# Reading the interface between a minibinder and MIX23

The target is the protein MIX23 from bilaterian animals. Its site is mainly a helical surface that mixes hydrophobic and charged side chains, and a 73-residue minibinder lies against it with two helices.

Target sequence: MAASMNKECDCSDFMKFQECLKTMRTVDDRIIHGLNTAIPTKLFASKVDVTETCKGLYEEIIQSHQARERAIRKCVTESGDIVMELSKQRDNDMDNIELLKDLRTAQTKLRLMKSEFYVDEIVNDRTFKAFYERCGTALKFPNKPRL

Starting binder sequence: SEEEEKIRKQIRRAQIVLILIGNVIDDLEQIRDILEAGGVSKSDREDIIRLLEQAEVMTNAIIFVLNFMVETL

Structure prediction before any mutation:
């Protein structure tokens, strides 16, 4: 599966979107694994090697988090547009039971997709916690979280 | 202070858990509404399965957040 993210997540179904997010989040798992295995080894070799490795990993973290944020924002916007359109149709057809059902389904999808921003915040906090535990003494970074 | 920020972070995480629990409850309420309306059609069954899958995803997210909160005590 390409990690380039030229491919966009499917926003038409929450479960498909969730699978896309799970794939993107494996990037953070790989970064954490690299922090836990590569940094202790490089510390014995050279402090310069640790500094350069930590700078590279920091950039990978930022890229990963920004890509996920863009994917979530895109689907929230698209799902919000669908809710807005269905709500307008409902206002002109208040007794349409099928339309009310479609609107409630769309509202649920939007709410769940918005919730992924909150889950993503925790994923990001976890990655940064692992990063600062291994790299915090070697470098000072402007976005060090207080965890 | 550093202690105050840690407390704020844990409060924020607890608030996120409450939001995710709300999502689970809403899906379960929709399932109940389908069943109370007499829902047993193929379309109703597919809706119920979809809602259960969504509730499972949110429940797993809750567990993830709670585990992280414990790890950061």
């Amino acid at each position: 599966m390409a990690a380039s993210m030229n491919k966009e997540c499917d926003c038409s179904d929450f479960m498909k979107f969730q699978e896309c997010l799970k794939t993107m989040r494996t990037v953070d798992d790989r970064i954490i694994h690299g922090l836990n295995t590569a940094i202790p080894t490089k510390l014995f070799a050279s402090k310069v090697d640790v500094t350069e490795t930590c700078k590279g990993l920091y950039e990978e973290i930022i890229q990963s988090h920004q890509a996920r944020e863009r994917a979530i924002r895109k689907c929230v916007t698209e799902s919000g547009d669908i809710v807005m359109e269905l709500s307008k149709q409902r206002d002109n057809d208040m007794d349409n039971i099928e339309l009310l059902k479609d609107l409630r389904t769309a509202q649920t999808k939007l709410r769940l997709m918005k919730s992924e921003f909150y889950v993503d915040e925790i994923v990001n906090d976890r990655t940064f916690k692992a990063f600062y535990e291994r790299c915090g003494t070697a470098l000072k970074f402007p976005n060090k979280p207080r965890l | 202070s550093e202690e105050e920020e840690k407390i704020r972070k844990q409060i924020r995480r607890a608030q996120i858990v409450l939001i995710l629990i709300g999502n689970v409850i809403d899906d379960l309420e929709q399932i109940r509404d389908i069943l109370e309306a007499g829902g047993v059609s193929k379309s109703d069954r597919e809706d119920i399965i979809r809602l259960l899958e969504q509730a499972e995803v949110m429940t797993n997210a809750i567990i993830f957040v709670l585990n992280f909160m414990v790890e950061t005590l």

Every structure and binding change here is computed rather than measured. Each variant puts substitutions into the parent sequence, meaning the best binder so far.

## Charged side chains along the two helices

Problem: Tell me whether R50E affects how the binder binds the target.

Solution: It seems to: predicted binding weakens greatly. In the parent, R50 on helix 2 only grazes target T105, yet with glutamate the binder has no reliable placement. So slight a contact does not explain the cost of this charge reversal.

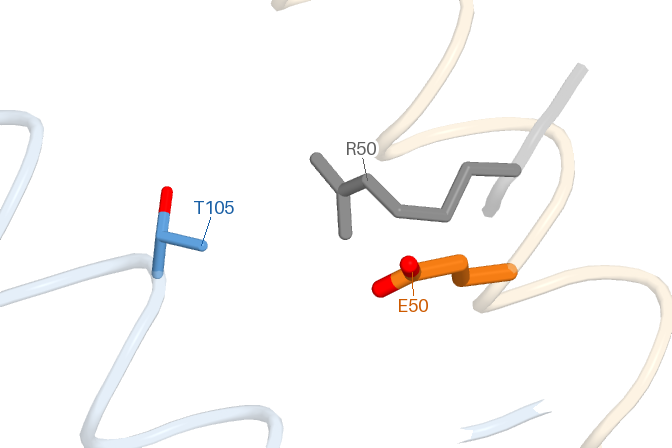
R50E beside target T105, with the old side chain gray, the new one orange and the target's residues blue. These views use one predicted model apiece and draw its polar contacts as dashes; the text counts only contacts that most of the models share.

Problem: What is the expected affinity change for the variant with R13K and V65T?

Solution: A large decrease. R13 on helix 1 and V65 on helix 2 both rest against target I122, and R13 forms a salt bridge with target D125. The variant has no dependable pose. Lysine's shorter reach or threonine's polarity could be responsible.

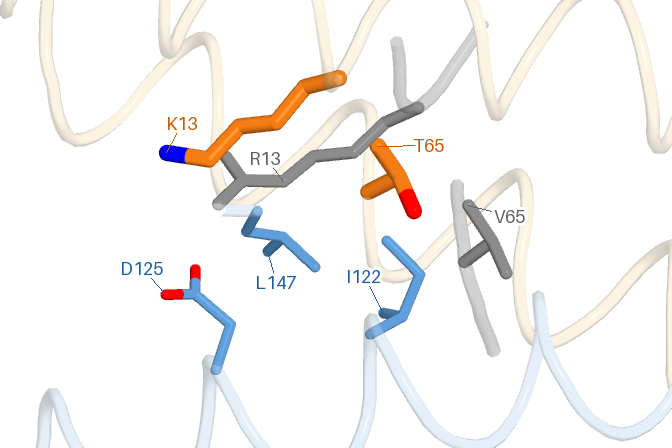
R13K and V65T near target I122, D125 and L147.

Problem: Could E5S with R12K cost the binder some of its grip?

Solution: Yes, the modelled grip loosens sharply. On the parent's helix 1, E5 touches target R146, while R12 lies against target Y118 and pairs with target E121. The variant cannot be placed with confidence, and neither substitution can be blamed alone.

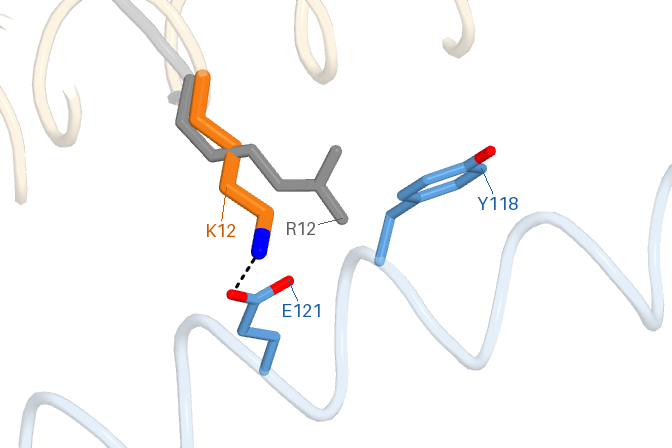
R12K near target Y118 and E121.

Problem: Assess whether R12L with E53R damages binding.

Solution: It doesn't; predicted binding improves, and both substitutions enter the parent sequence. L12 gives up arginine's contacts with target Y118 and E121, while position 53 on helix 2 leans on target M15 with either charge. These contacts leave the gain unexplained.

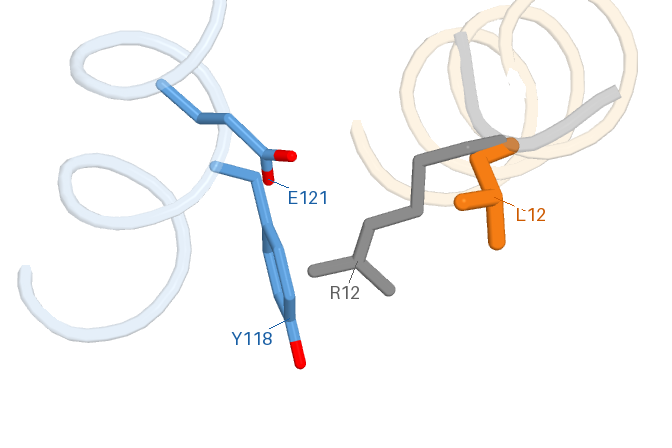
R12L near target Y118 and E121.

## The packed face and its polar neighbours

Problem: Which binds more tightly, the F68Y variant or the parent sequence?

Solution: The parent is predicted to. F68 on helix 2 nestles among target I122, D125, R126 and K129. Tyrosine keeps these neighbours and adds a hydrogen bond to D125. Perhaps the space is too snug for a larger ring system, or the bond fails to repay the cost of taking water away from the hydroxyl.

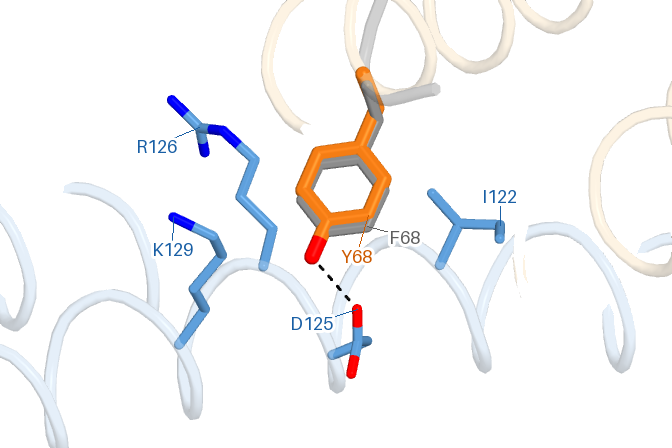
F68Y among target I122, D125, R126 and K129.

Problem: Tell me whether D26S with T72S affects binding.

Solution: It seems to: computed binding is far weaker. In the parent, D26 on helix 1 forms a salt bridge with target R111, and T72 on helix 2 touches target K129. No credible complex emerges with the serines. Losing the charge is a plausible cause, though threonine's methyl group disappears too.

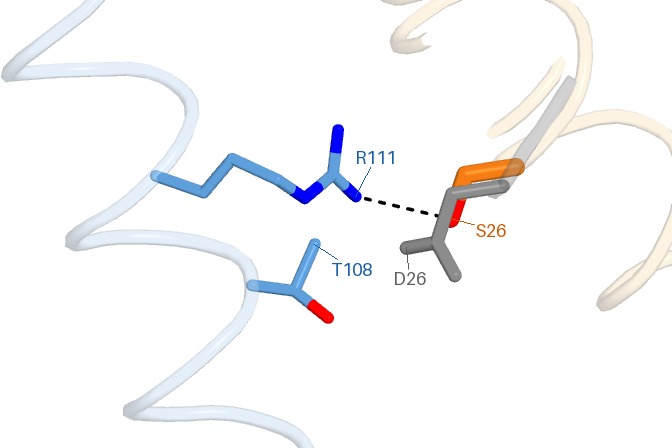
D26S near target T108 and R111.

Problem: What affinity change is expected from L20Q with F68W?

Solution: A steep decrease. L20 on helix 1 normally meets target V119, and F68 sits beside target I122; the variant's placement is uncertain. Glutamine brings polarity to a hydrophobic contact and tryptophan adds bulk, so either might disrupt the fit.

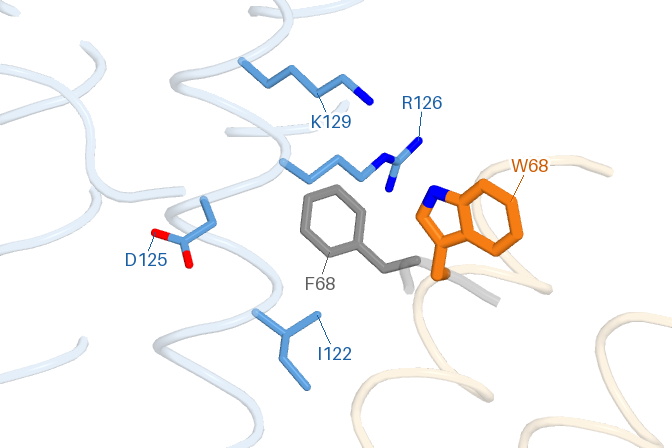
F68W among target I122, D125, R126 and K129.

Problem: Could V57A with E71S loosen the binder's grip?

Solution: No, the predicted grip stays about as before, and the parent is kept. On helix 2, alanine retains valine's contact with target M15 but loses target F14 and Q18. Position 71 only brushes target K129 either way. Elsewhere, binder D27 gains a salt bridge to target R111, which may offset the lost packing.

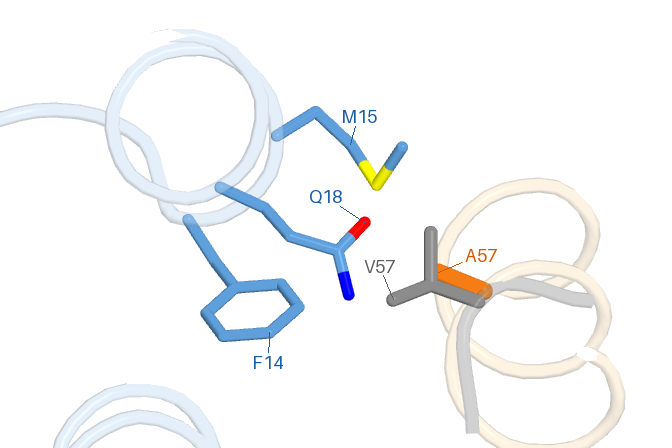
V57A near target F14, M15 and Q18.

Problem: Assess whether F68W alone damages binding.

Solution: It does; modelled binding suffers badly. Phenylalanine's fit among target I122, D125, R126 and K129 gives way to an unresolved pose, even with binder L20 intact. Together with F68Y, this suggests a space suited to a compact, nonpolar ring.

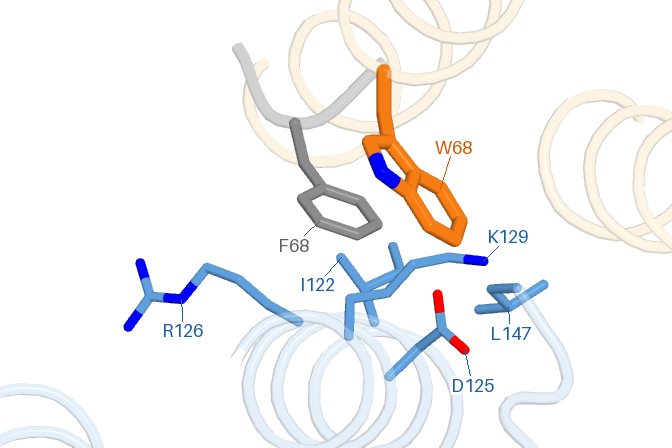
F68W with target I122, D125, R126, K129 and L147.

## Around target K101, R104 and R111

Problem: Compare the S43E variant with the parent sequence: which binds more tightly?

Solution: The variant is predicted to, so S43E is carried forward. Serine on helix 2 scarcely reaches target K101, whereas glutamate forms a salt bridge with it. The bridge need not be the cause, however: serine is a poor helix former, and replacing it may help in itself.

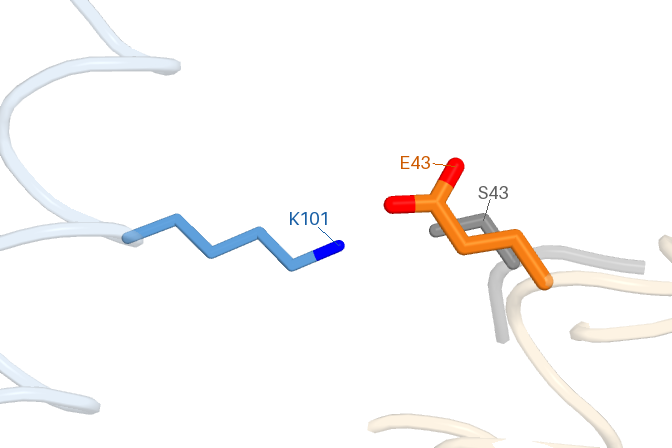
S43E beside target K101.

Problem: Tell me whether D26N affects binding.

Solution: It seems to: predicted binding weakens. Asparagine still lies against target R111 but cannot form aspartate's salt bridge, and binder E5 also loses touch with target R146. Since the two side chains are similar in size, the negative charge probably matters, which also fits the variant containing D26S.

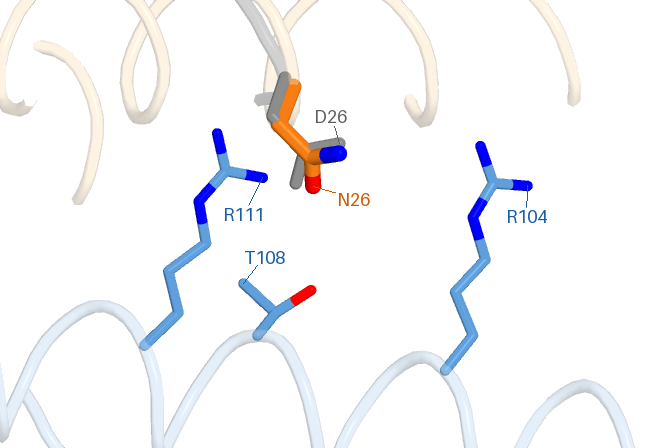
D26N near target R104, T108 and R111.

Problem: What is the expected affinity change for I19F with D33S?

Solution: A large decrease. On the parent's helix 1, I19 presses against target Y118 and D33 forms a salt bridge with target R104. The variant yields no trustworthy arrangement. Crowding by the new ring, loss of the charge pair or both may be involved.

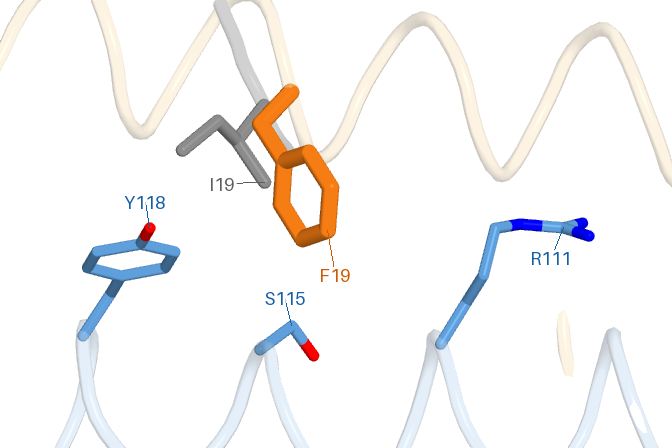
I19F near target R111, S115 and Y118.

## The rim at target K129 and E121

Problem: Could T72N cost the binder some of its grip?

Solution: No, the computed grip is essentially unchanged, and T72 stays. Asparagine preserves threonine's contact with target K129 and adds a hydrogen bond to it. Such bonds often contribute little where water can serve both partners equally well.

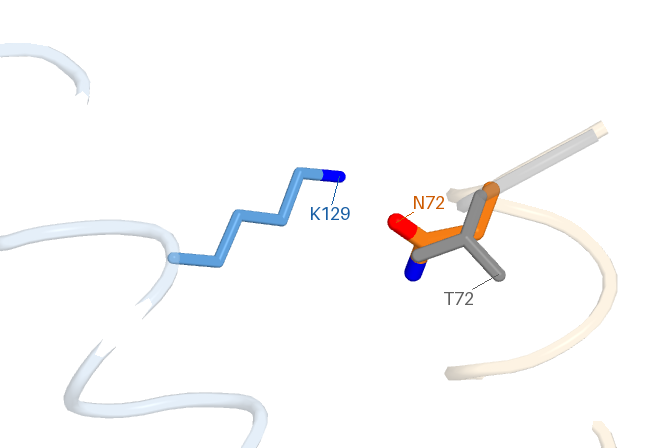
T72N beside target K129.

Problem: Assess whether the reversal L12R damages binding.

Solution: It doesn't; predicted binding is stable, and the parent keeps L12. Leucine has no lasting target contact, while arginine regains target Y118 and the salt bridge to target E121. Binder E43 also comes near the like-charged target E98, possibly cancelling a benefit. The tie suggests that E53R supplies the earlier gain, although the background now includes S43E.

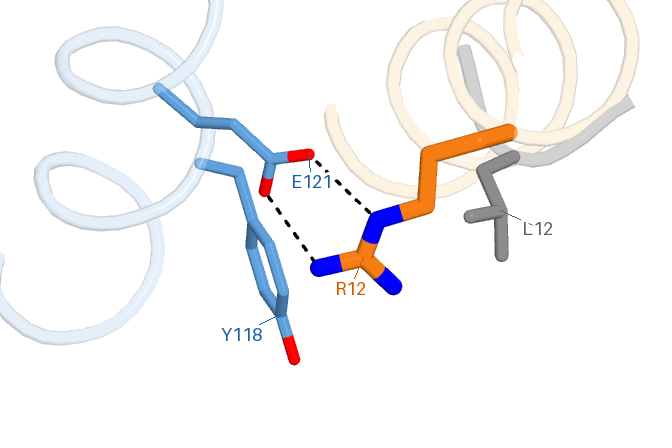
L12R near target Y118 and E121.

## Along the helix from target L112 to K101

Problem: Which binds more tightly, the D27L variant or the parent sequence?

Solution: The variant does in the prediction, and D27L joins the parent. Aspartate on helix 1 only skims target T108, R111 and L112. Leucine settles against L112, and the backbone of binder G22 gains a hydrogen bond to target R111. A nonpolar side chain probably suits the target's leucine better than a charge does.

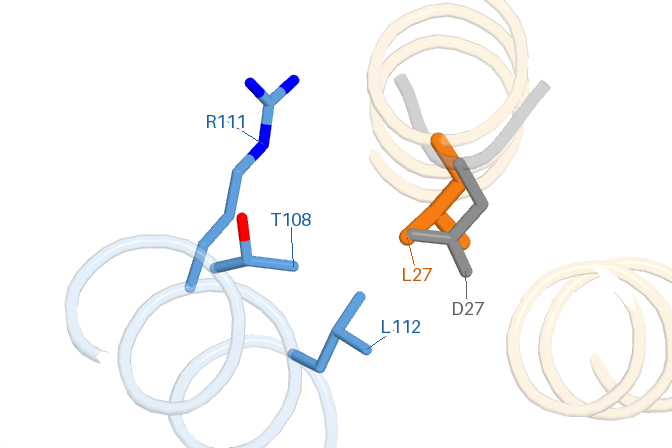
D27L near target T108, R111 and L112.

Problem: Tell me whether E43Y affects binding.

Solution: It doesn't appear to: modelled binding is about level, and E43 stays. Tyrosine loses the salt bridge to target K101 and finds no steady partner. The bridge therefore looks dispensable in this parent, and the benefit of S43E may owe more to removing serine.

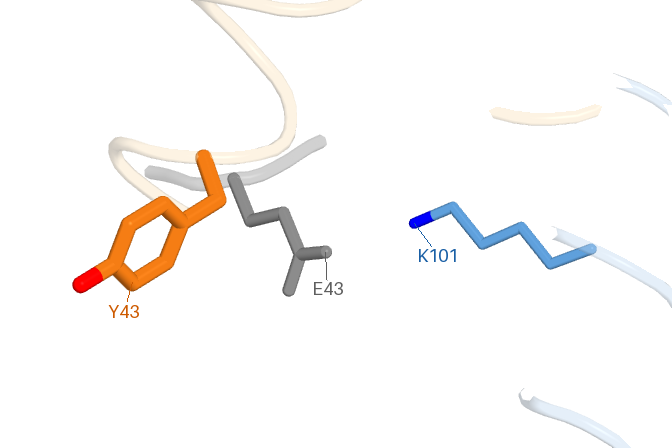
E43Y beside target K101.

Problem: What is the expected affinity change for L27I?

Solution: None to speak of, so L27 stays. Isoleucine contacts target L112 as leucine does, suggesting that hydrophobic character matters more here than where the side chain branches.

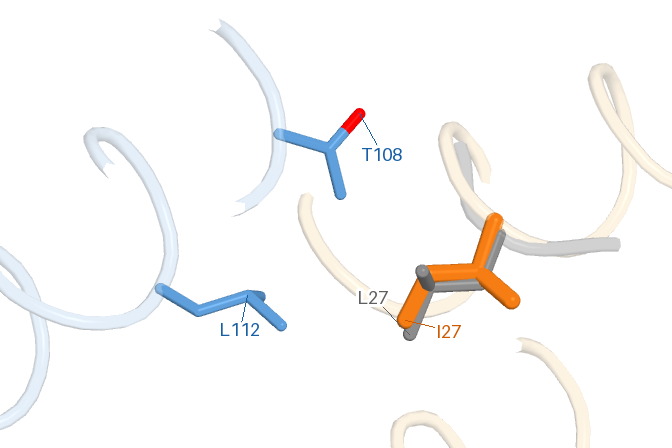
L27I near target T108 and L112.

## The whole interface

The best design carries R12L, D27L, S43E and E53R, and is predicted to bind far better than the starting sequence.

Final binder sequence: SEEEEKIRKQILRAQIVLILIGNVIDLLEQIRDILEAGGVSKEDREDIIRLLRQAEVMTNAIIFVLNFMVETL

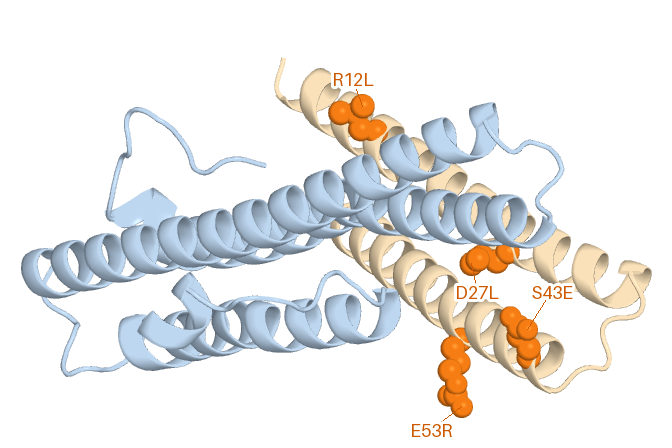
The final complex, with the target pale blue, the binder pale orange and side chains that differ from the start as orange spheres.

The predictions favor a binder that lays nonpolar side chains along the target's L112, Y118, V119 and I122, with complementary charges nearby. The clearest preferences are for leucine or isoleucine at binder position 27 against target L112, a negative charge at 26 facing target R111, and phenylalanine at 68. They also favor keeping binder R50 and probably arginine at 53, for reasons the contacts do not reveal. Glutamate or tyrosine serves at 43.

Binder R13, I19, L20, D33 and V65 look worth preserving, though each changes only alongside another substitution, as does E5. Binder I16, M58 and F64 add hydrophobic packing, and N23 and Q30 add hydrogen bonds, all untested. There is more freedom at binder positions 12 (leucine or arginine), 57 (valine or alanine) and 72 (threonine or asparagine).

The predictions argue against tyrosine or tryptophan at 68, neutralizing 26 and reversing the charge at 50. They also caution against trusting an extra hydrogen bond or salt bridge on its own, since several appear here without any predicted gain.